Side-chain replacements in a minibinder against a tRNA-specific adenosine deaminase

The target was a tRNA-specific adenosine deaminase from Bacteroidota, possibly a single domain of the protein.

Target sequence: MNRPGFDDIYMELAQNLAQKSHCVKIKVGAVLTRDTRIISLGYNGPPAGTHNCDEEWPERGCARDRKGGCSLAIHAEENAILYAAKNNSQIEGATLYVTLSPCLACARVIFTTGIKKVIYLKSYAEYKGIESDEGVDFLRQFKVEVVQYQTPANK

Starting minibinder, 85 residues: NLFRILRKSFRKLVKLYLEEVEDDPEYREELREHEKEFDERMEELEEELGGDGDDPEDEQRAVDGFMDLFQEIIDAFRELDRRRQ

A model of the two together, with the target as the first chain:
């Protein structure tokens, strides 16, 4: 380990932040770093100043779209990226730690902002029971380093 | 409680740094001083916000305050590392 467990610390922090999510479907946390410095934190939830999902839709966790999915919540990685942008942090070259692999829409944002590495804990494809992880595949196709976090063996 | 979660994460970071530098007592003492400063400032932030952390606006302010303080402490640790090299 180069710095003994910066990845471990940042993933643990992302997991702790996920606990603050009001989403009843899945709780996701994110930490954005550059040169080992935290430049932003995030967890999934509705935009600031709107309704929390578990307050308005306790059984579904989010506002409905046409397919009954979430139409309001901002993903953890989007919140982290937006917060960094609002604070004029340099995102180019950053590393993103996220507790669930990014969806395709978030993967496009990740690529466009110049994030160079994504470390994820759990696969979205495995969570949904599908064969391919579209966000991970997109990022790898366009040369963003994507690694699934490995829990230390001697926990 | 959000404050407890954030403080726990920071303490683990300090522990990892301390493990890296077991043979440098001056560096270790400075790390501990920054850890104490972090705890004191987080406690002050918790008191300023009313201490219960249930209000969503208080939670956002706590996260924002944590990010600012955490960045300050990380910068201090990087400066300590720079001085050792």
């Amino acid at each position: 380990m180069n710095r003994p467990g910066f990845d471990d610390i940042y993933m643990e922090l992302a997991q702790n932040l996920a606990q603050k999510s009001h989403c009843v479907k899945i709780k996701v946390g994110a930490v954005l770093t550059r040169d080992t410095r935290i430049i932003s934190l995030g967890y999934n939830g509705p935009p600031a100043g709107t309704h929390n999902c578990d307050e308005e839709w306790p059984e579904r966790g989010c506002a409905r779209d046409r397919k009954g999915g979430c139409s309001l919540a901002i993903h953890a990685e989007e919140n982290a990226i937006l917060y960094a942008a609002k604070n004029n942090s340099q995102i180019e070259g950053a590393t993103l730690y996220v507790t669930l692999s990014p969806c395709l829409a978030c993967a496009r944002v990740i690529f466009t902002t110049g994030i160079k590495k994504v470390i994820y804990l759990k696969s979205y494809a495995e969570y949904k029971g599908i064969e391919s992880d579209e966000g991970v595949d997109f990022l790898r196709q366009f040369k963003v380093e994507v690694v699934q976090y490995q829990t230390p063996a001697n926990k | 409680n959000l404050f407890r979660i954030l403080r726990k994460s920071f303490r683990k970071l300090v522990k990892l740094y301390l493990e890296e530098v077991e043979d440098d007592p001056e560096y270790r003492e400075e790390l501990r001083e920054h850890e104490k400063e972090f705890d004191e400032r987080m406690e002050e932030l918790e008191e300023e916000l009313g201490g219960d952390g249930d209000d969503p606006e208080d939670e956002q302010r706590a996260v924002d305050g944590f990010m600012d303080l955490f960045q300050e402490i990380i910068d201090a640790f990087r400066e300590l590392d720079r001085r050792r090299q």

The site on the target comprised a helix running from Gly5 to Lys20, a loop and strand from Asp35 to Tyr43, and Tyr83 and Asn87 on another helix. All structures and binding changes described here were computed predictions, and none was measured. Every replacement was made in the binder, and each mutant was built on the best design so far and compared with it.

The first mutant was p.Leu2Tyr + p.Lys12Phe + p.Gln71Tyr + p.Asp75Gln, and its predicted hold on the target was looser. Neither the starting design nor this more aromatic version could be placed reliably on the target, so no contact explained the loss.

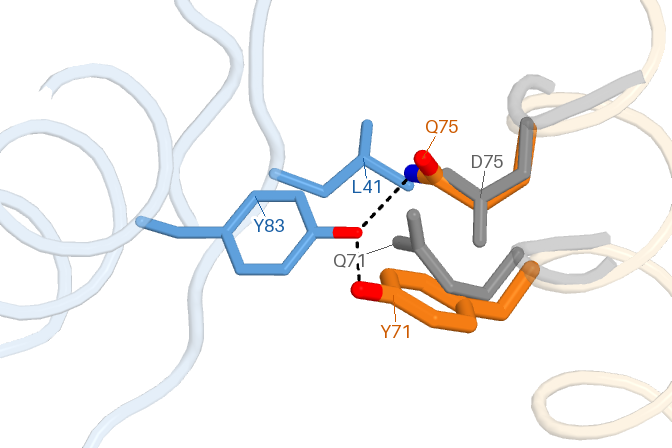
Binder p.Gln71Tyr + p.Asp75Gln near target Leu41 and Tyr83, with the old binder laid onto the new pose, old side chains gray, new ones orange and target residues blue. Throughout, dashed lines are the polar contacts of just the one model drawn; the description keeps to bonds found in a majority of the models.

The predicted affinity of p.Leu16Phe + p.Phe66Gln + p.Met67Phe + p.Phe70Arg came out behind that of the start. Two rings on the binder's third helix became polar side chains and two rings appeared elsewhere, but the binding position remained uncertain.

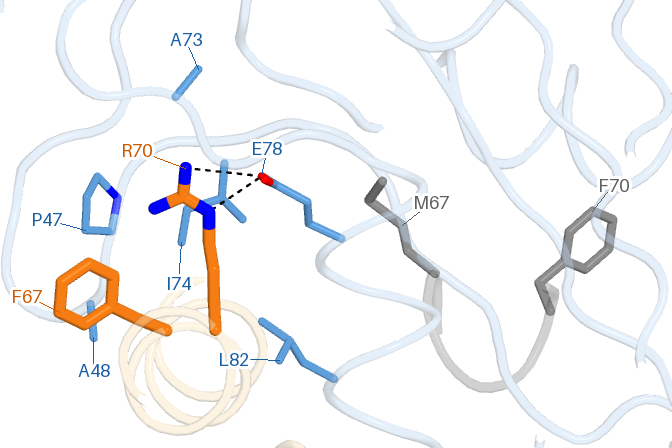
Binder p.Met67Phe + p.Phe70Arg near target Pro47, Ile74, Glu78 and Leu82, with the old binder overlaid on the new pose.

With p.Leu13Ile + p.Leu16Ala + p.Glu59His + p.Phe70Glu, the modelled interaction was essentially undisturbed. Trading a ring for an acid is drastic, but there may have been little interface to lose. The start was kept.

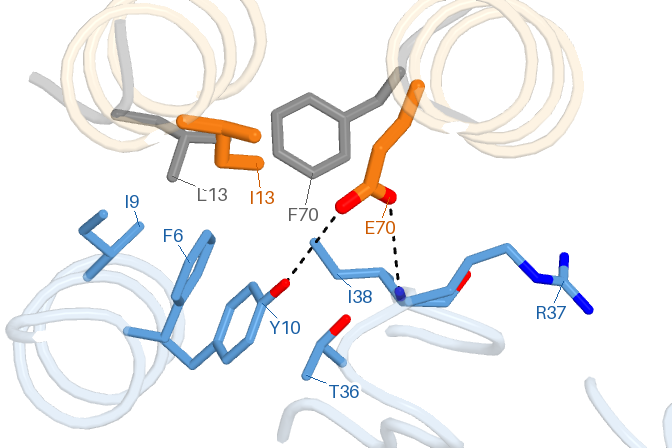
Binder p.Leu13Ile + p.Phe70Glu near target Phe6, Ile9, Tyr10 and Ile38.

In the p.Leu6Arg + p.Glu20Tyr + p.Met67Gln + p.Asp81Glu mutant, predicted recognition of the target was poorer. Two hydrophobic binder side chains became polar, though without a dependable pose the loss could not be traced to them.

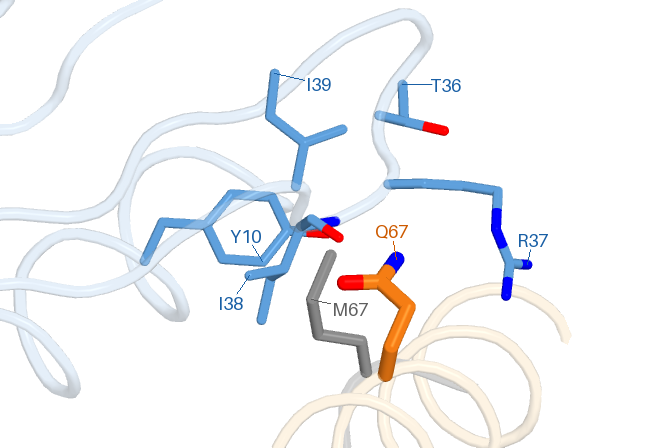
Binder p.Met67Gln near target Tyr10 and Thr36 to Ile39, with the old binder overlaid on the new pose.

Once p.Leu13Met was made, recognition was expected to continue about as before. A more flexible hydrophobic side chain on the binder's first helix did not settle its placement, and it was not kept.

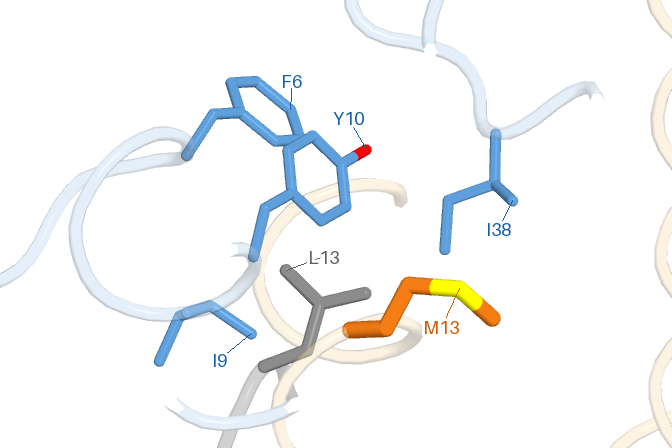
Binder p.Leu13Met near target Phe6, Ile9, Tyr10 and Ile38.

The set p.Lys12His + p.Asp75Tyr + p.Asp81Gln appeared to have little effect on computed binding. Replacing three charged side chains again produced no trustworthy arrangement of the complex.

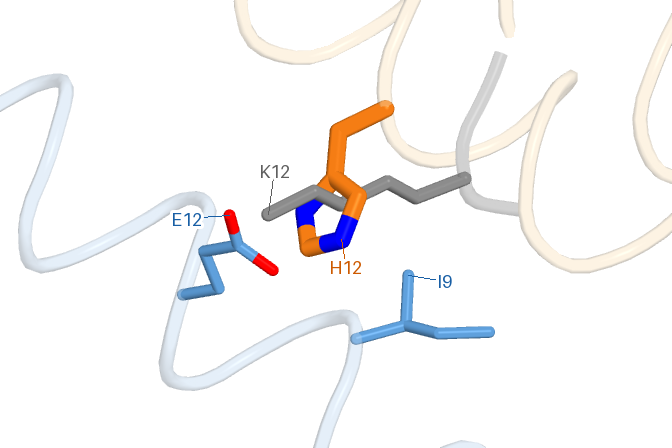
Binder p.Lys12His beside target Ile9 and Glu12.

The next change was p.Leu16Phe + p.Gln71Ile + p.Asp75Ser, and the predicted hold was looser. The binder's surface became more hydrophobic, but there were no reliable contacts to interpret. The start remained the best design so far.

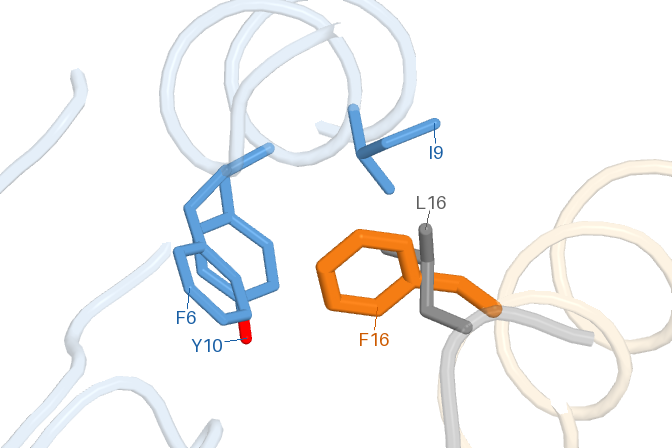
Binder p.Leu16Phe near target Phe6, Ile9 and Tyr10, with the old binder overlaid on the new pose.

The predicted affinity of p.Leu2Ile + p.Ser9Val + p.Asp58Asn came out ahead, and the binder now had a well-defined position. Binder Val9 rested against target Leu13, binder Ile2 only grazed target Leu17 and Lys20, and binder Asn58 made no consistent contact. Valine suits a leucine neighbour better than a small polar serine does, which may have helped, although no replacement was tested alone. All three were carried forward.

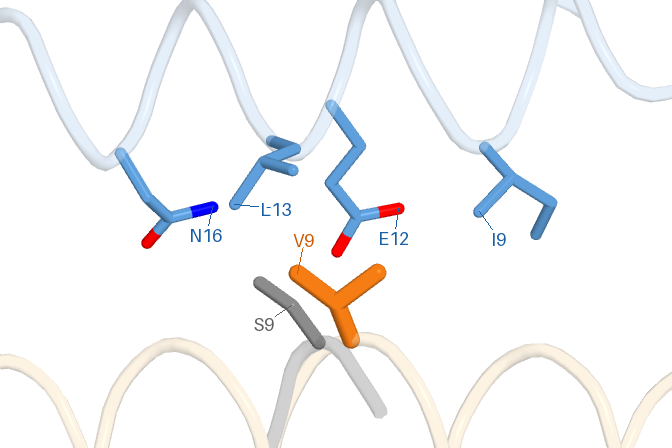
Binder p.Ser9Val among target Ile9, Glu12, Leu13 and Asn16.

Due to p.Lys12Arg + p.Leu16Arg + p.Gln71Asn, the modelled interaction was reinforced. Binder Arg12 kept the lysine's salt bridge to target Glu12. Binder Arg16 lay against target Pro4, as the leucine had, and added a salt bridge to target Asp8. The shorter amide of binder Asn71 stayed against target Arg37 and gained a hydrogen bond to the backbone of target Ile38. Packing also spread to target Ser40, Tyr43 and Tyr83, while a contact with target Met1 disappeared. Either new polar link could have contributed, and this became the best design so far.

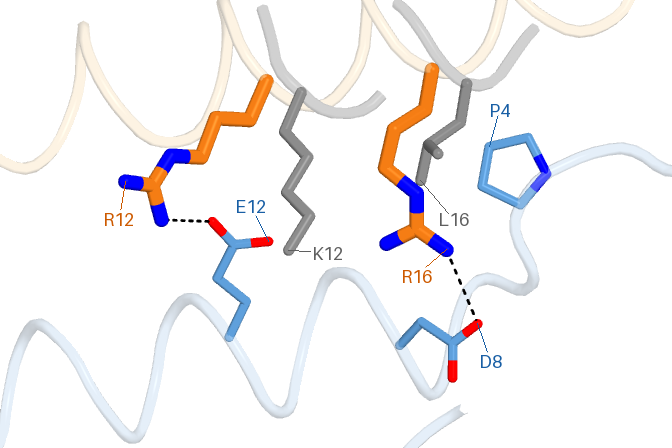
Binder p.Leu16Arg + p.Lys12Arg near target Pro4, Asp8 and Glu12.

In the p.Ile2Gln + p.Tyr17Phe + p.Gln60Tyr + p.Asp81Ser mutant, predicted recognition was poorer. Binder residue 17 moved from target Arg3 and Pro4 to Phe6, and binder Gln2 settled against target Lys20. Binder Tyr60 still touched target Tyr83 but lacked the earlier backbone hydrogen bond, and binder Ser81 gave up the aspartate's salt bridge to target Arg3. These polar losses may have outweighed the new contacts.

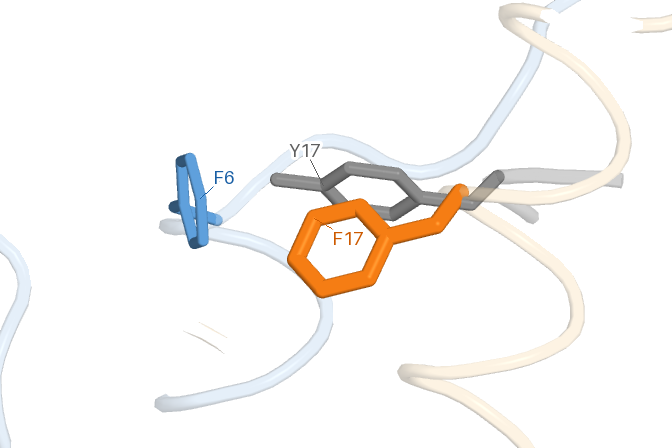
Binder p.Tyr17Phe beside target Phe6, with the old binder overlaid on the new pose.

Once p.Val9Leu + p.Arg16Phe + p.Val63Thr was made, recognition was expected to deteriorate. Binder Leu9 kept target Leu13 and traded target Asn16 for Ile9. Binder Phe16 lay on target Arg3 and Gly5, with no charge to pair with target Asp8. Binder Thr63 kept the valine's neighbours, target Leu41 and Tyr83, but brought a hydroxyl into a largely hydrophobic patch. That hydroxyl and the missing salt bridge were both plausible costs.

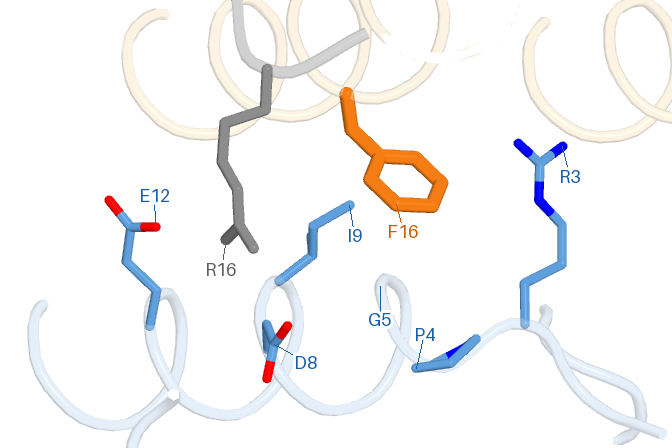
Binder p.Arg16Phe near target Arg3, Pro4, Gly5 and Asp8.

The single replacement p.Val63Phe appeared to improve computed binding. The ring kept the valine's contacts with target Leu41 and Tyr83 and also reached target Leu17, probably filling the hydrophobic patch more completely. The gain came even though binder Lys8 lost a hydrogen bond to target Asn16 and binder Glu59 lost a salt bridge to target Lys20. Binder Phe63 was carried forward.

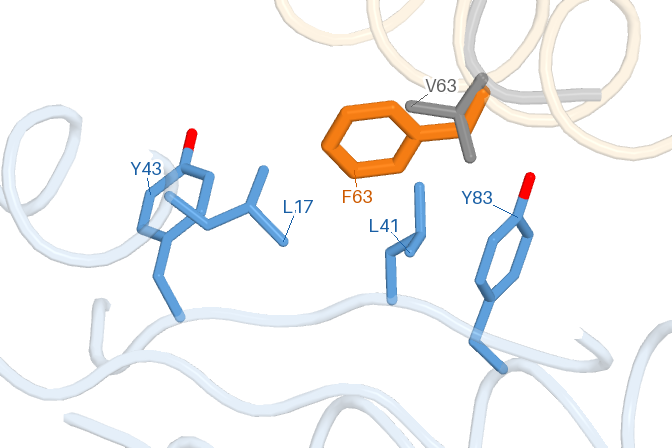
Binder p.Val63Phe among target Leu17, Leu41, Tyr43 and Tyr83.

The change p.Leu49Val + p.Met67Ile + p.Ala76Val left the predicted hold neither tighter nor looser. Binder Ile67, shorter than methionine, lost target Ile39 but still met target Ile38, Ser40, Leu41 and Tyr83. Binder positions 49 and 76 had no lasting target contact before or after. The set was not adopted.

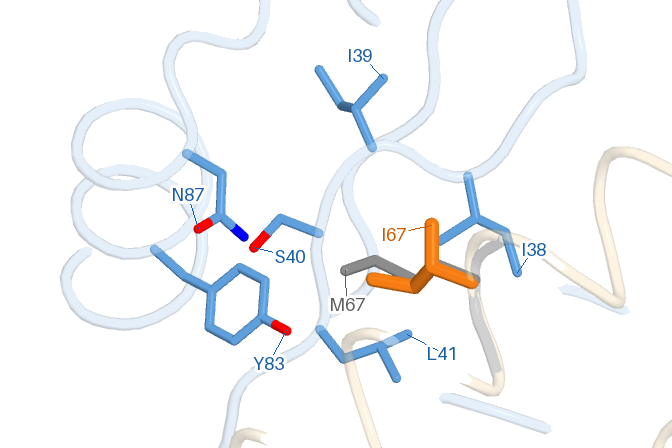
Binder p.Met67Ile near target Ile38 to Leu41, Tyr83 and Asn87.

The predicted affinity of p.Gln60Arg came out even with the best design so far. Arginine reproduced both the packing and the backbone hydrogen bond with target Tyr83, suggesting that its charge added little. The glutamine stayed.

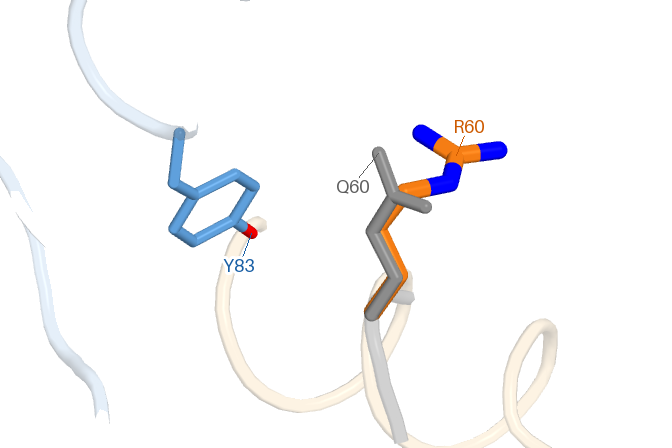
Binder p.Gln60Arg beside target Tyr83.

Due to p.Arg12Met + p.Phe70Ile + p.Asp81Gln, the modelled interaction was severely undermined. Binder Met12 lost the salt bridge to target Glu12 and the contact with target Ile9, and binder Gln81 lost the salt bridge to target Arg3. Binder Phe70 had pressed against target Tyr10 and Ile38, whereas isoleucine only brushed the latter. Charge pairing and aromatic packing went together, so their shares of the loss could not be separated.

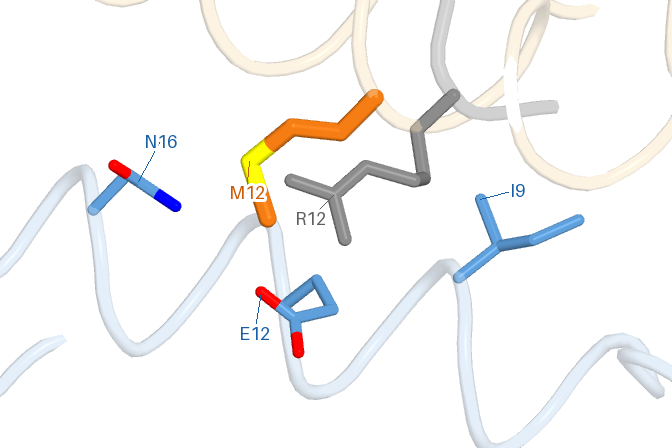
Binder p.Arg12Met near target Ile9, Glu12 and Asn16.

In the p.Arg16Phe + p.Val21Ser + p.Met67Ile + p.Asp81Glu mutant, predicted recognition was intact but no better. Binder Phe16 touched target Arg3 as well as Pro4, while binder Ile67 retained only target Ile38 and Leu41. Binder Glu81 preserved the salt bridge to target Arg3, and binder residue 21 stayed out of the interface. Gains and losses may have cancelled, and nothing was carried forward.

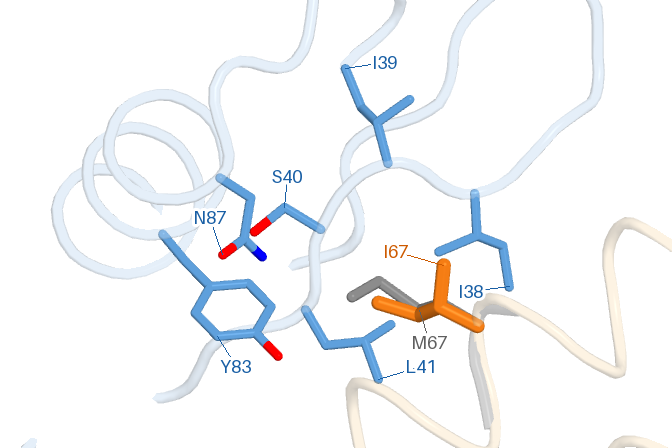
Binder p.Met67Ile with target Ile38 to Leu41, Tyr83 and Asn87.

Once p.Ile2Leu + p.Arg16Phe + p.Met67Ile + p.Ile74Leu was made, recognition was expected to improve. Binder Leu2 stayed on target Lys20, and binder Ile67 held target Ile38, Leu41 and Tyr83 while releasing Ile39 and Ser40. Binder Arg16, by then touching only target Pro4, gave way to a ring lying across target Gly5, Phe6 and Ile9. Binder Leu74 kept target Phe6 and extended to target Thr36 and Arg37, and binder Leu13 also closed onto target Phe6. A fuller hydrophobic cluster around that ring was a plausible cause. Binder Phe16 and Ile67 had brought no net gain in the preceding mutant, so the accompanying replacements seemed to matter. This became the best design so far.

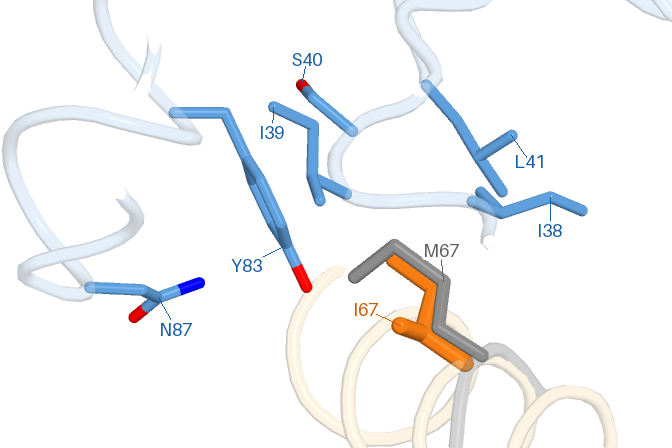
Binder p.Met67Ile beside target Ile38 to Leu41, Tyr83 and Asn87.

The set p.Leu13Met + p.Gln60Arg + p.Leu69Ala appeared to impair computed binding. Binder residue 13 shifted from target Phe6 to Ile9, and binder Phe16 also left target Phe6. Binder Arg60 exchanged packing for a backbone hydrogen bond with target Tyr83 and sat near the like charge of target Lys86. Binder position 69 remained outside the interface. Since binder Arg60 alone had been tolerated earlier, the loosened cluster was perhaps the likelier cause.

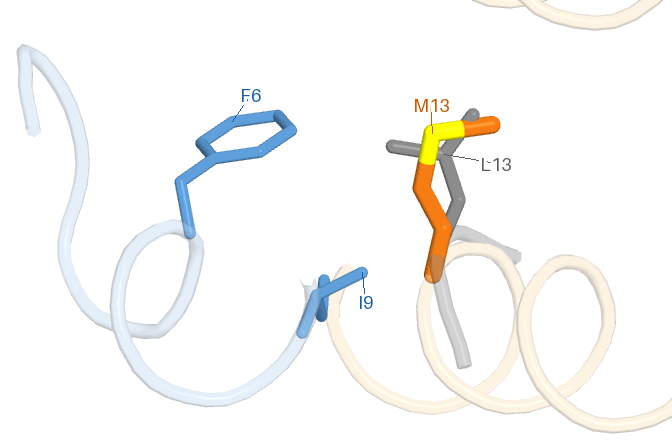
Binder p.Leu13Met near target Phe6 and Ile9.

The next change was p.Leu13Met + p.Glu59Asn + p.Phe70Met, and the predicted hold was far looser. Binder Met13 again lay on target Ile9 instead of Phe6. The shorter binder Asn59 lost the glutamate's hydrogen bond and packing with target Tyr43, and binder Met70 kept target Ile38 but not Tyr10. Retreating from three target rings at once may explain the size of the drop.

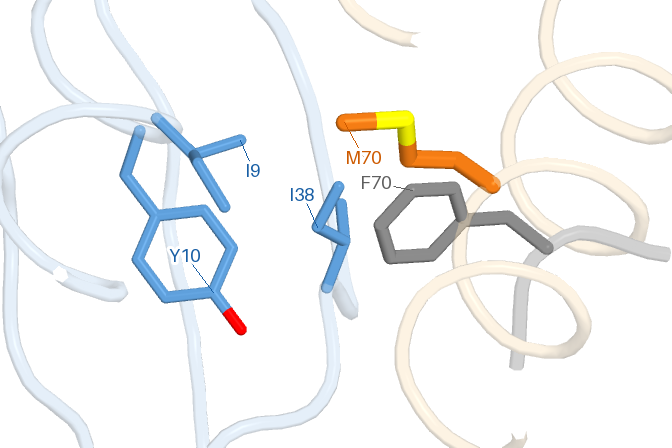
Binder p.Phe70Met near target Ile9, Tyr10 and Ile38.

The best design overall came from the p.Ile2Leu + p.Arg16Phe + p.Met67Ile + p.Ile74Leu mutant. Its predicted binding was far better than that of the start, with a confidently modelled interface. With binder position 2 back at leucine, its net changes were p.Ser9Val + p.Lys12Arg + p.Leu16Phe + p.Asp58Asn + p.Val63Phe + p.Met67Ile + p.Gln71Asn + p.Ile74Leu.

Final sequence: NLFRILRKVFRRLVKFYLEEVEDDPEYREELREHEKEFDERMEELEEELGGDGDDPENEQRAFDGFIDLFNEILDAFRELDRRRQ

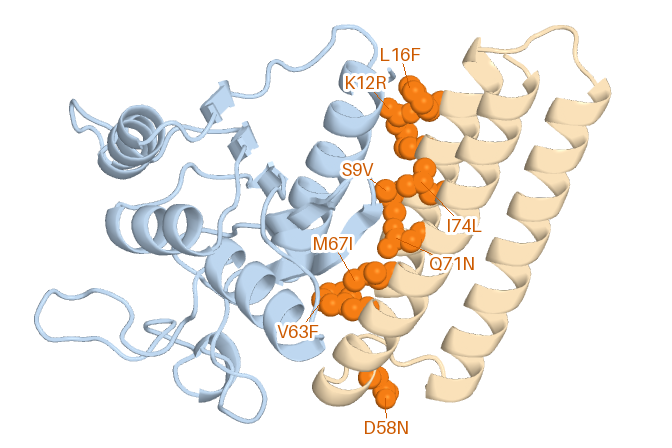
The whole final complex, with the target pale blue, the binder pale orange and side chains that differ from the start as orange spheres.

For this target, the predictions favored a hydrophobic face formed by the binder's first and third helices. On the third, they favored phenylalanine at 63 against target Leu17, Leu41 and Tyr83, the only gain isolated to one replacement. Beside it, binder Phe70 covered target Tyr10 and Ile38, supported along the target strand by binder Phe66 and aliphatic residues at 67 and 74. On the first helix, they favored binder Val9 against target Leu13, with binder Leu13, Phe16 and Tyr17 gathered around target Phe6, although the ring at 16 was part of a gain in only one combination.

Around that face, the predictions favored matched polar partners: positive binder residues at 8 and 12 for target Glu12, acids at binder 54 and 75 for target Lys20 and Arg37, binder Glu59 for target Tyr43, binder Asp64 for target Tyr83 and Asn87, and binder Asn71 for the backbone of target Ile38. The choices to avoid in the docked binder, all inferred from combined replacements, were a non-aromatic residue at 70, a polar one at 63, methionine at 13, and uncharged residues at 12, 59 or 81.